The target was a NifU family protein from Actinomycetota.

Target sequence: MLDEATIVLALDEVRSLVQADGGDMELVGLDADSVRLRLVLEGASCEECVMPRDFLEQIALDVLKRNVPGVAAVSIDDPREHPGYVPSEH

Starting nanobody, numbered sequentially along the chain: QVQLQESGGGLVQPGGSLRLSCAASGFTSDNALMSWVRQAPGEGREWVSSISWIGGNTYYADSVKGRFTIARDNVKNTLYLLMDSLKSDDTAVYYCARLDLDVSERSWGQGTQVTVSS

All structures and outcomes here were computed, not measured in an assay.

The first mutant, S35A+L99R, was made from the starting design. The binder's Ser35, in CDR1, grazed target Met51, and Leu99, in CDR3, rested against target Leu17. Computed binding went down sharply, and no reliable complex was obtained. Putting a charge against a hydrophobic side chain was a plausible cause, although the two changes were not tested separately.

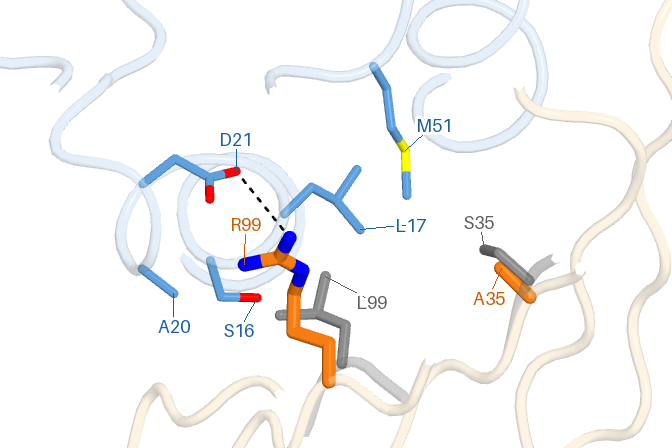
S35A+L99R near target Leu17, Asp21 and Met51, with old side chains in gray, new ones in orange and target residues in blue. Only one of the repeated predictions is pictured each time, with dashes for its possible hydrogen bonds; the text counts only contacts that most of the models share.

N57F+Y59Q altered CDR2. Asn57 made slight contact with target Asp62, while Tyr59 lay across Phe55, Gln58, Ile59 and Asp62 of a target helix and hydrogen-bonded to that aspartate. The mutant was predicted to bind far more weakly than the start and could not be placed with confidence. Glutamine may have been too polar to replace a ring covering hydrophobic residues.

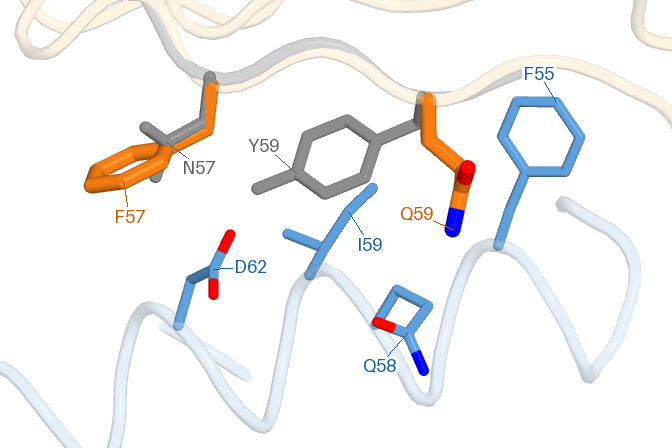
N57F+Y59Q laid onto the earlier pose, beside target Phe55, Gln58, Ile59 and Asp62.

In S50R+L101N+S104W, the CDR2 residue Ser50 had touched target Phe55. In CDR3, Leu101 had made a backbone hydrogen bond to target Ser16, and Ser104 had sat against target Ser16 and Gln19. The calculation strongly disfavored the combination and gave no dependable pose. Either large replacement for serine could have crowded the interface.

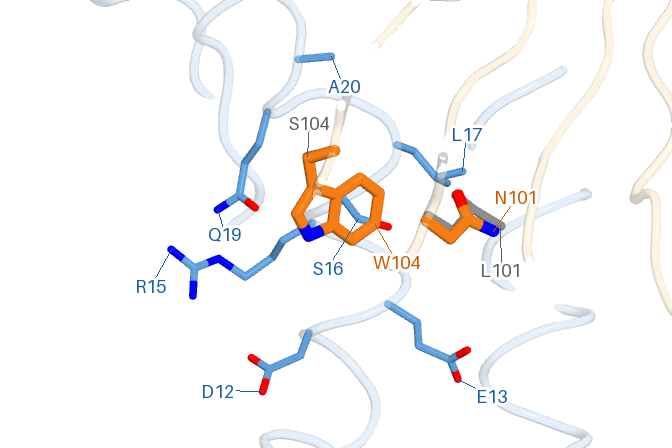
L101N+S104W laid onto the earlier pose, near target Ser16, Leu17 and Gln19.

N57S+R106M changed Asn57, at the edge of target Asp62, and the CDR3 residue Arg106, which formed a salt bridge with target Asp21. Predicted affinity decreased. Ser57 kept the slight contact, but Met106 only brushed target Ala20. The binder shifted, separating its Leu33 from target Met51 and Ile59, and its Tyr59 from target Phe55. The charge pair had probably helped to hold the nanobody in position.

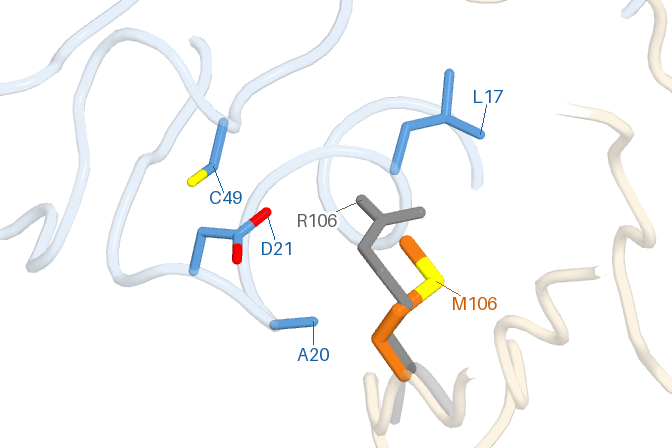
R106M with target Ala20, Asp21 and Cys49.

S35I+Y59L placed aliphatic side chains at Ser35, beside target Met51, and Tyr59, on the target helix bearing Phe55 and Asp62. Computed binding was essentially unchanged, and the start remained the running best. Ile35 still only grazed Met51, while Leu59 covered target Phe55, Gln58 and Ile59 but lost Asp62. Elsewhere, the binder's Asn31 gained a hydrogen bond to target Glu13, and Asn57 and Leu101 settled against target Asp62 and Leu17, respectively. Leu33 and Ser50 lost their packing with target Met51 and Phe55. Gains and losses apparently balanced, and the tyrosine's hydrogen bond was dispensable in this setting.

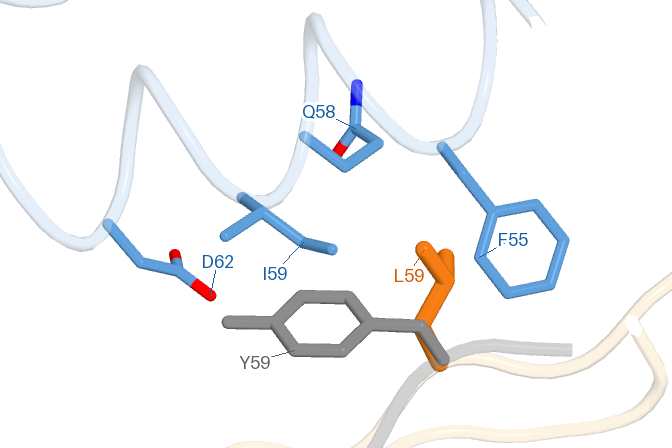
Y59L facing target Phe55, Gln58, Ile59 and Asp62.

S35L+E105F replaced two lightly engaged residues, Ser35 near target Met51 and the CDR3 residue Glu105 near target Ala20. This mutant was expected to be a much weaker binder. No trustworthy complex emerged, and the slight original contacts did not explain the loss.

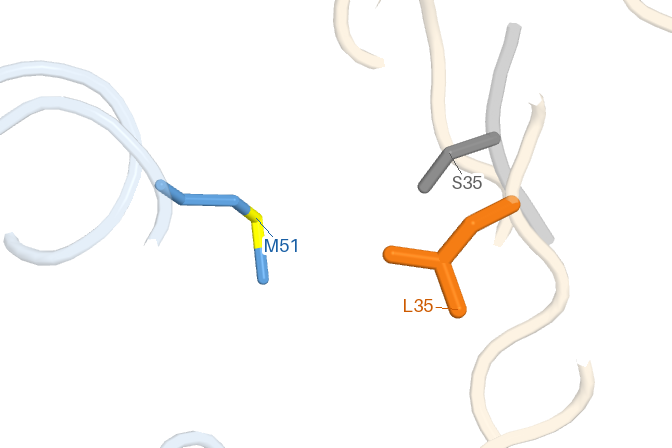
S35L next to target Met51.

Y59N+S104Q changed the tyrosine spanning target Phe55 to Asp62 and the serine against target Ser16 and Gln19. Predicted affinity decreased steeply, leaving the binding arrangement uncertain. Asparagine resembles leucine in size but is polar, so it may have failed to supply the packing that leucine had preserved.

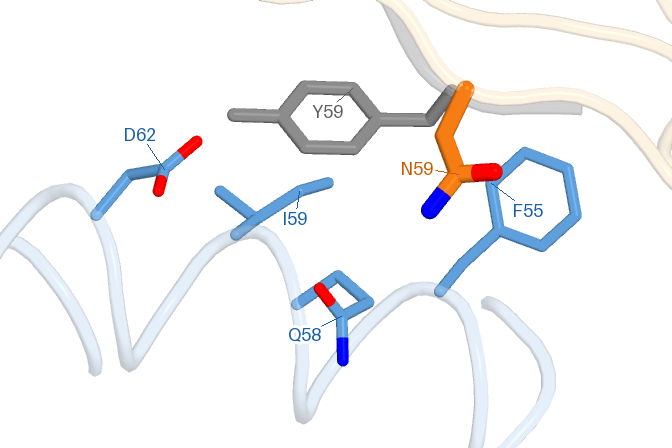
Y59N laid onto the earlier pose, opposite target Phe55, Gln58, Ile59 and Asp62.

S104I+R106I put isoleucines where Ser104 had met target Ser16 and Gln19 and where Arg106 had paired with target Asp21. The mutant was predicted to bind much more weakly, with no convincing pose. Hydrophobic side chains probably suited this polar patch poorly, since neither could form a hydrogen bond or salt bridge.

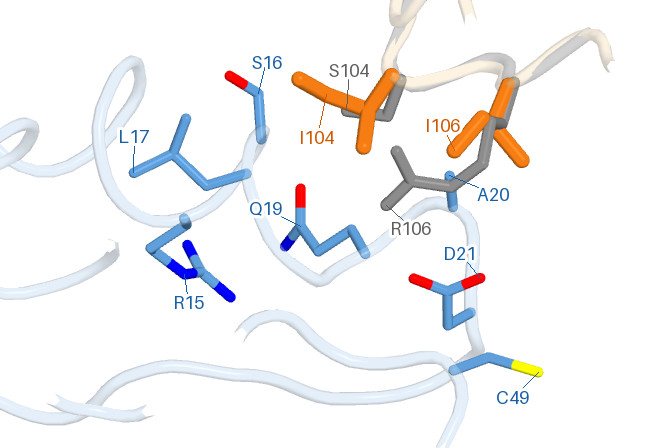
S104I+R106I laid onto the earlier pose, near target Ser16, Gln19 and Asp21.

L33I+R106T altered Leu33, a CDR1 residue lying against target Met51 and Ile59, along with the arginine paired with target Asp21. Computed binding went down by a wide margin. In a shifted pose, Ile33 touched target Phe55 and Ile59, and Thr106 hydrogen-bonded to Asp21 and touched Met51. Framework residues Val37 and Arg45 gained contacts, but Trp47 left target Met51, and Tyr59 and Ala61 left target Phe55. A neutral hydrogen bond seemed a poor substitute for the salt bridge, though L33I could also have contributed.

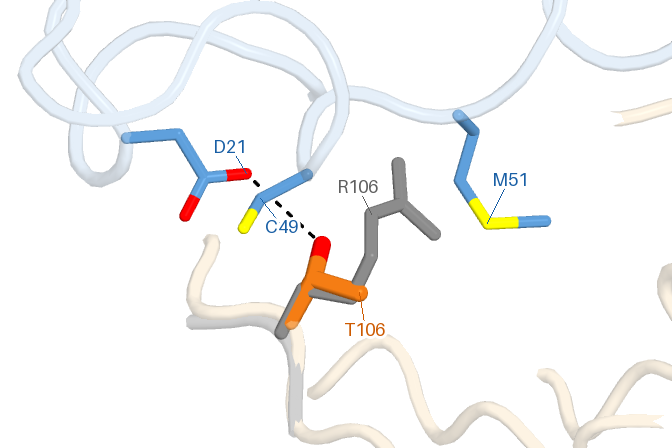
R106T with target Asp21, Cys49 and Met51, the old binder laid onto the new pose.

Y59W+S104Q enlarged both the ring over target Phe55 and Ile59 and the serine beside target Ser16 and Gln19. The pair was heavily disfavored by the calculation, which found no reliable placement. Tryptophan may have been too bulky, but S104Q, shared with an earlier mutant, could equally have been responsible.

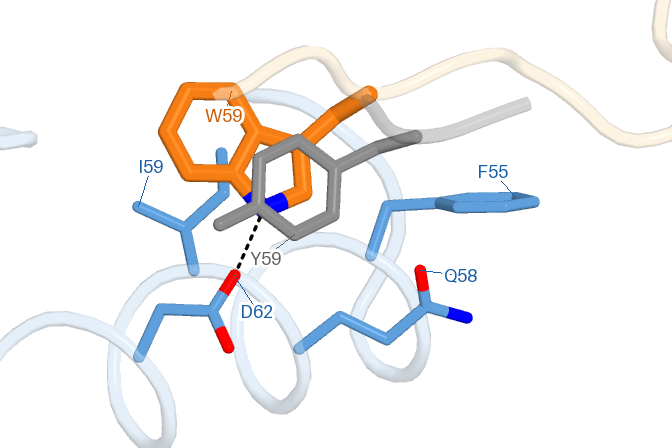
Y59W against target Phe55, Gln58, Ile59 and Asp62.

N57D+Y59N+L101W changed two binder neighbors of target Asp62, plus the leucine whose backbone bonded to target Ser16. Predicted affinity decreased greatly, and the complex could not be modelled with confidence. Repulsion between Asp57 and target Asp62, loss of the tyrosine's packing and crowding by Trp101 were all possible causes.

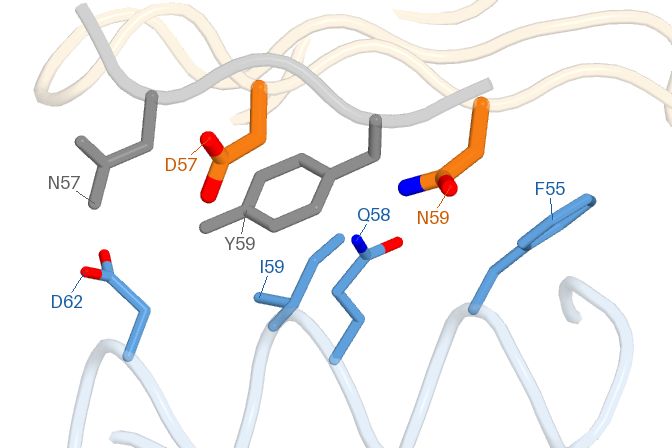
N57D+Y59N near target Phe55, Gln58, Ile59 and Asp62.

S50R+L99F+S104K introduced larger side chains at Ser50, against target Phe55, Leu99, against target Leu17, and Ser104, against target Ser16 and Gln19. The result was expected to be a far weaker binder and had no dependable pose. Suspicion fell again on a long, charged arginine beside Phe55, although no change was isolated.

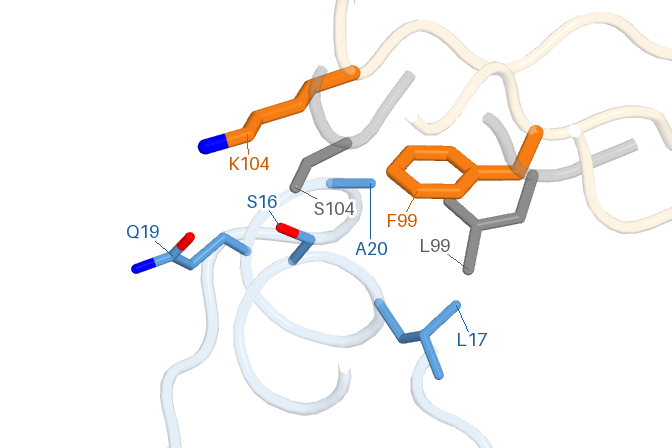
L99F+S104K with target Ser16, Leu17, Gln19 and Ala20.

S104G+R106Q removed the side chain touching target Ser16 and Gln19 and neutralized the partner of target Asp21. Computed binding went far down, and the binder's position was unresolved. This fitted a need for positive charge at position 106, though glycine may also have loosened CDR3.

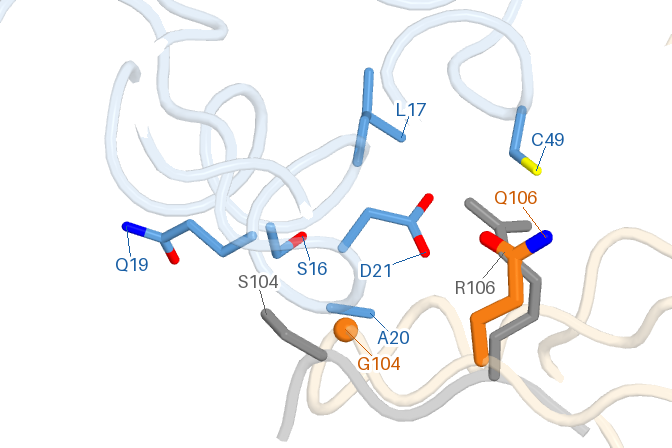
S104G+R106Q beside target Ser16, Gln19, Asp21 and Cys49.

S104A+R106K changed the same serine, next to target Ser16 and Gln19, and the same arginine, paired with target Asp21. The mutant was predicted to bind more tightly and became the running best. Ala104 retained contact with Gln19. Lys106 kept the salt bridge and added a hydrogen bond to the backbone of target Cys49, while framework Trp47 gained packing against target Val50. Lysine's ability to serve both partners was a likely benefit, but both changes were carried forward together.

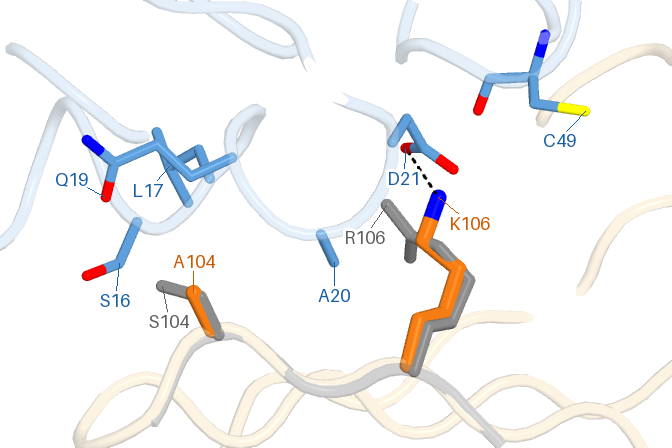
S104A+R106K among target Ser16, Gln19, Asp21 and Cys49.

S52L+D102S+A104K was built on that design. Neither Ser52 in CDR2 nor Asp102 in CDR3 had a consistent target contact, and Ala104 touched target Gln19. Predicted affinity increased greatly, and all three changes entered the running best. Leu52 reached target Val63, while Lys104 lay along target Ser16 and Gln19 and hydrogen-bonded to the latter. Ser102 remained unengaged. The binder's Asn31 gained hydrogen bonds to target Glu13 and Arg66, and the backbone of Ile54 also bonded to Arg66. New hydrophobic and polar contacts probably both helped. Lys104 had also appeared in S50R+L99F+S104K, which suggested that its companions or the different background explained that loss.

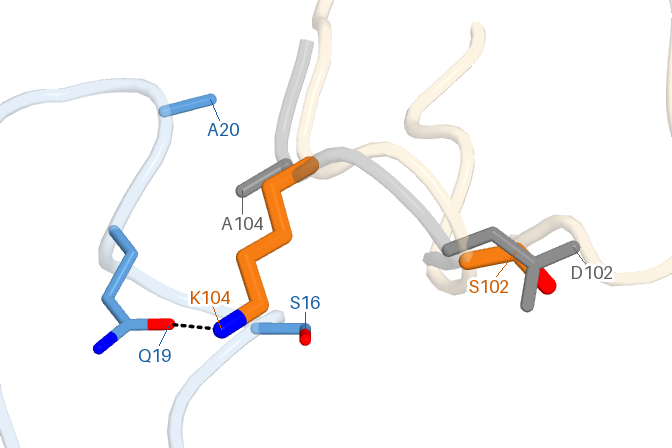
D102S+A104K near target Ser16, Gln19 and Ala20.

S50I+L101E replaced Ser50, against target Phe55, and Leu101, which now lay against target Ser16 and Leu17 in addition to making its backbone hydrogen bond. The calculation strongly disfavored this mutant relative to the running best. Ile50 touched target Met51, Phe55 and Ile59. Glu101 hydrogen-bonded to Ser16 but lost Leu17 and sat close to target Glu13. The binder's Asn31 lost both hydrogen bonds, and Leu33 lost target Ile59. Repulsion between the glutamates was a likely cause, and Ile50 may also have displaced Leu33.

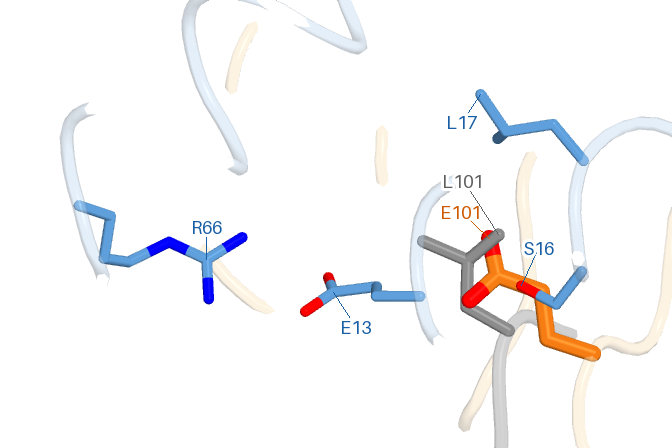
L101E with target Glu13, Ser16, Leu17 and Arg66.

Y59L+L101F exchanged the tyrosine spanning target Phe55 to Asp62 and the leucine on target Ser16 and Leu17. Computed binding went down substantially from the running best. Leu59 again kept target Phe55, Gln58 and Ile59 without Asp62. Phe101 met target Glu13, Leu17 and Val63 but lost the backbone bond to Ser16. Although Leu52 and Lys106 gained packing, Leu33 lost target Met51, and Trp47 lost target Cys49 and Val50. Since Y59L had been tolerated earlier, the larger ring at position 101 was the likelier cause, though that earlier mutant had a different background and included S35I.

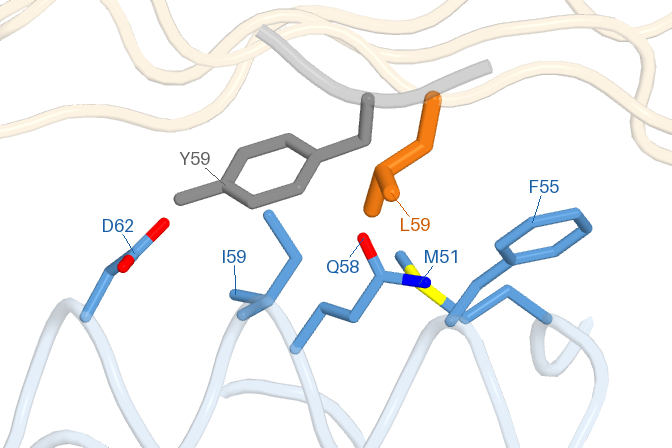
Y59L beside target Met51, Phe55, Gln58, Ile59 and Asp62.

The best design overall was S52L+D102S+S104K+R106K, predicted to bind far more tightly than the start.

Final sequence: QVQLQESGGGLVQPGGSLRLSCAASGFTSDNALMSWVRQAPGEGREWVSSILWIGGNTYYADSVKGRFTIARDNVKNTLYLLMDSLKSDDTAVYYCARLDLSVKEKSWGQGTQVTVSS

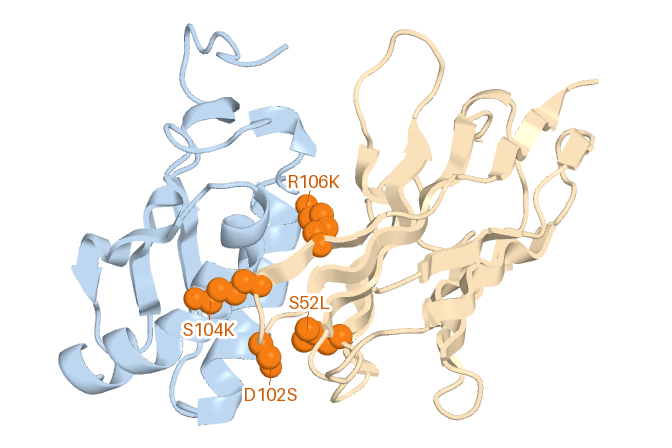
The whole final complex, with the target in pale blue, the binder in pale orange and side chains that differ from the start as orange spheres.

Taken together, the predictions favored a hydrophobic center with polar anchors around it. The binder's Leu33, Trp47, Tyr59 and Ala61 covered the target surface around Met51, Phe55 and Ile59, with a small serine at position 50 and Leu52 extending the cover to target Val63. Leucines at binder positions 99 and 101 suited target Leu17. The most consistent polar preference was a positive charge at position 106, facing target Asp21. The best design also paired Lys104 with target Gln19, Asn31 with target Glu13 and Arg66, and Asn57 and Tyr59 with target Asp62.

The calculations disfavored mutants carrying a neutral residue at binder position 106, arginine or isoleucine at 50, an amide or tryptophan at 59, or charged or aromatic replacements at 99 and 101. Because every mutant combined changes, these individual preferences remained inferences. They pointed toward closely fitting hydrophobic side chains, a preserved salt bridge to target Asp21 and no negative charge beside target Glu13.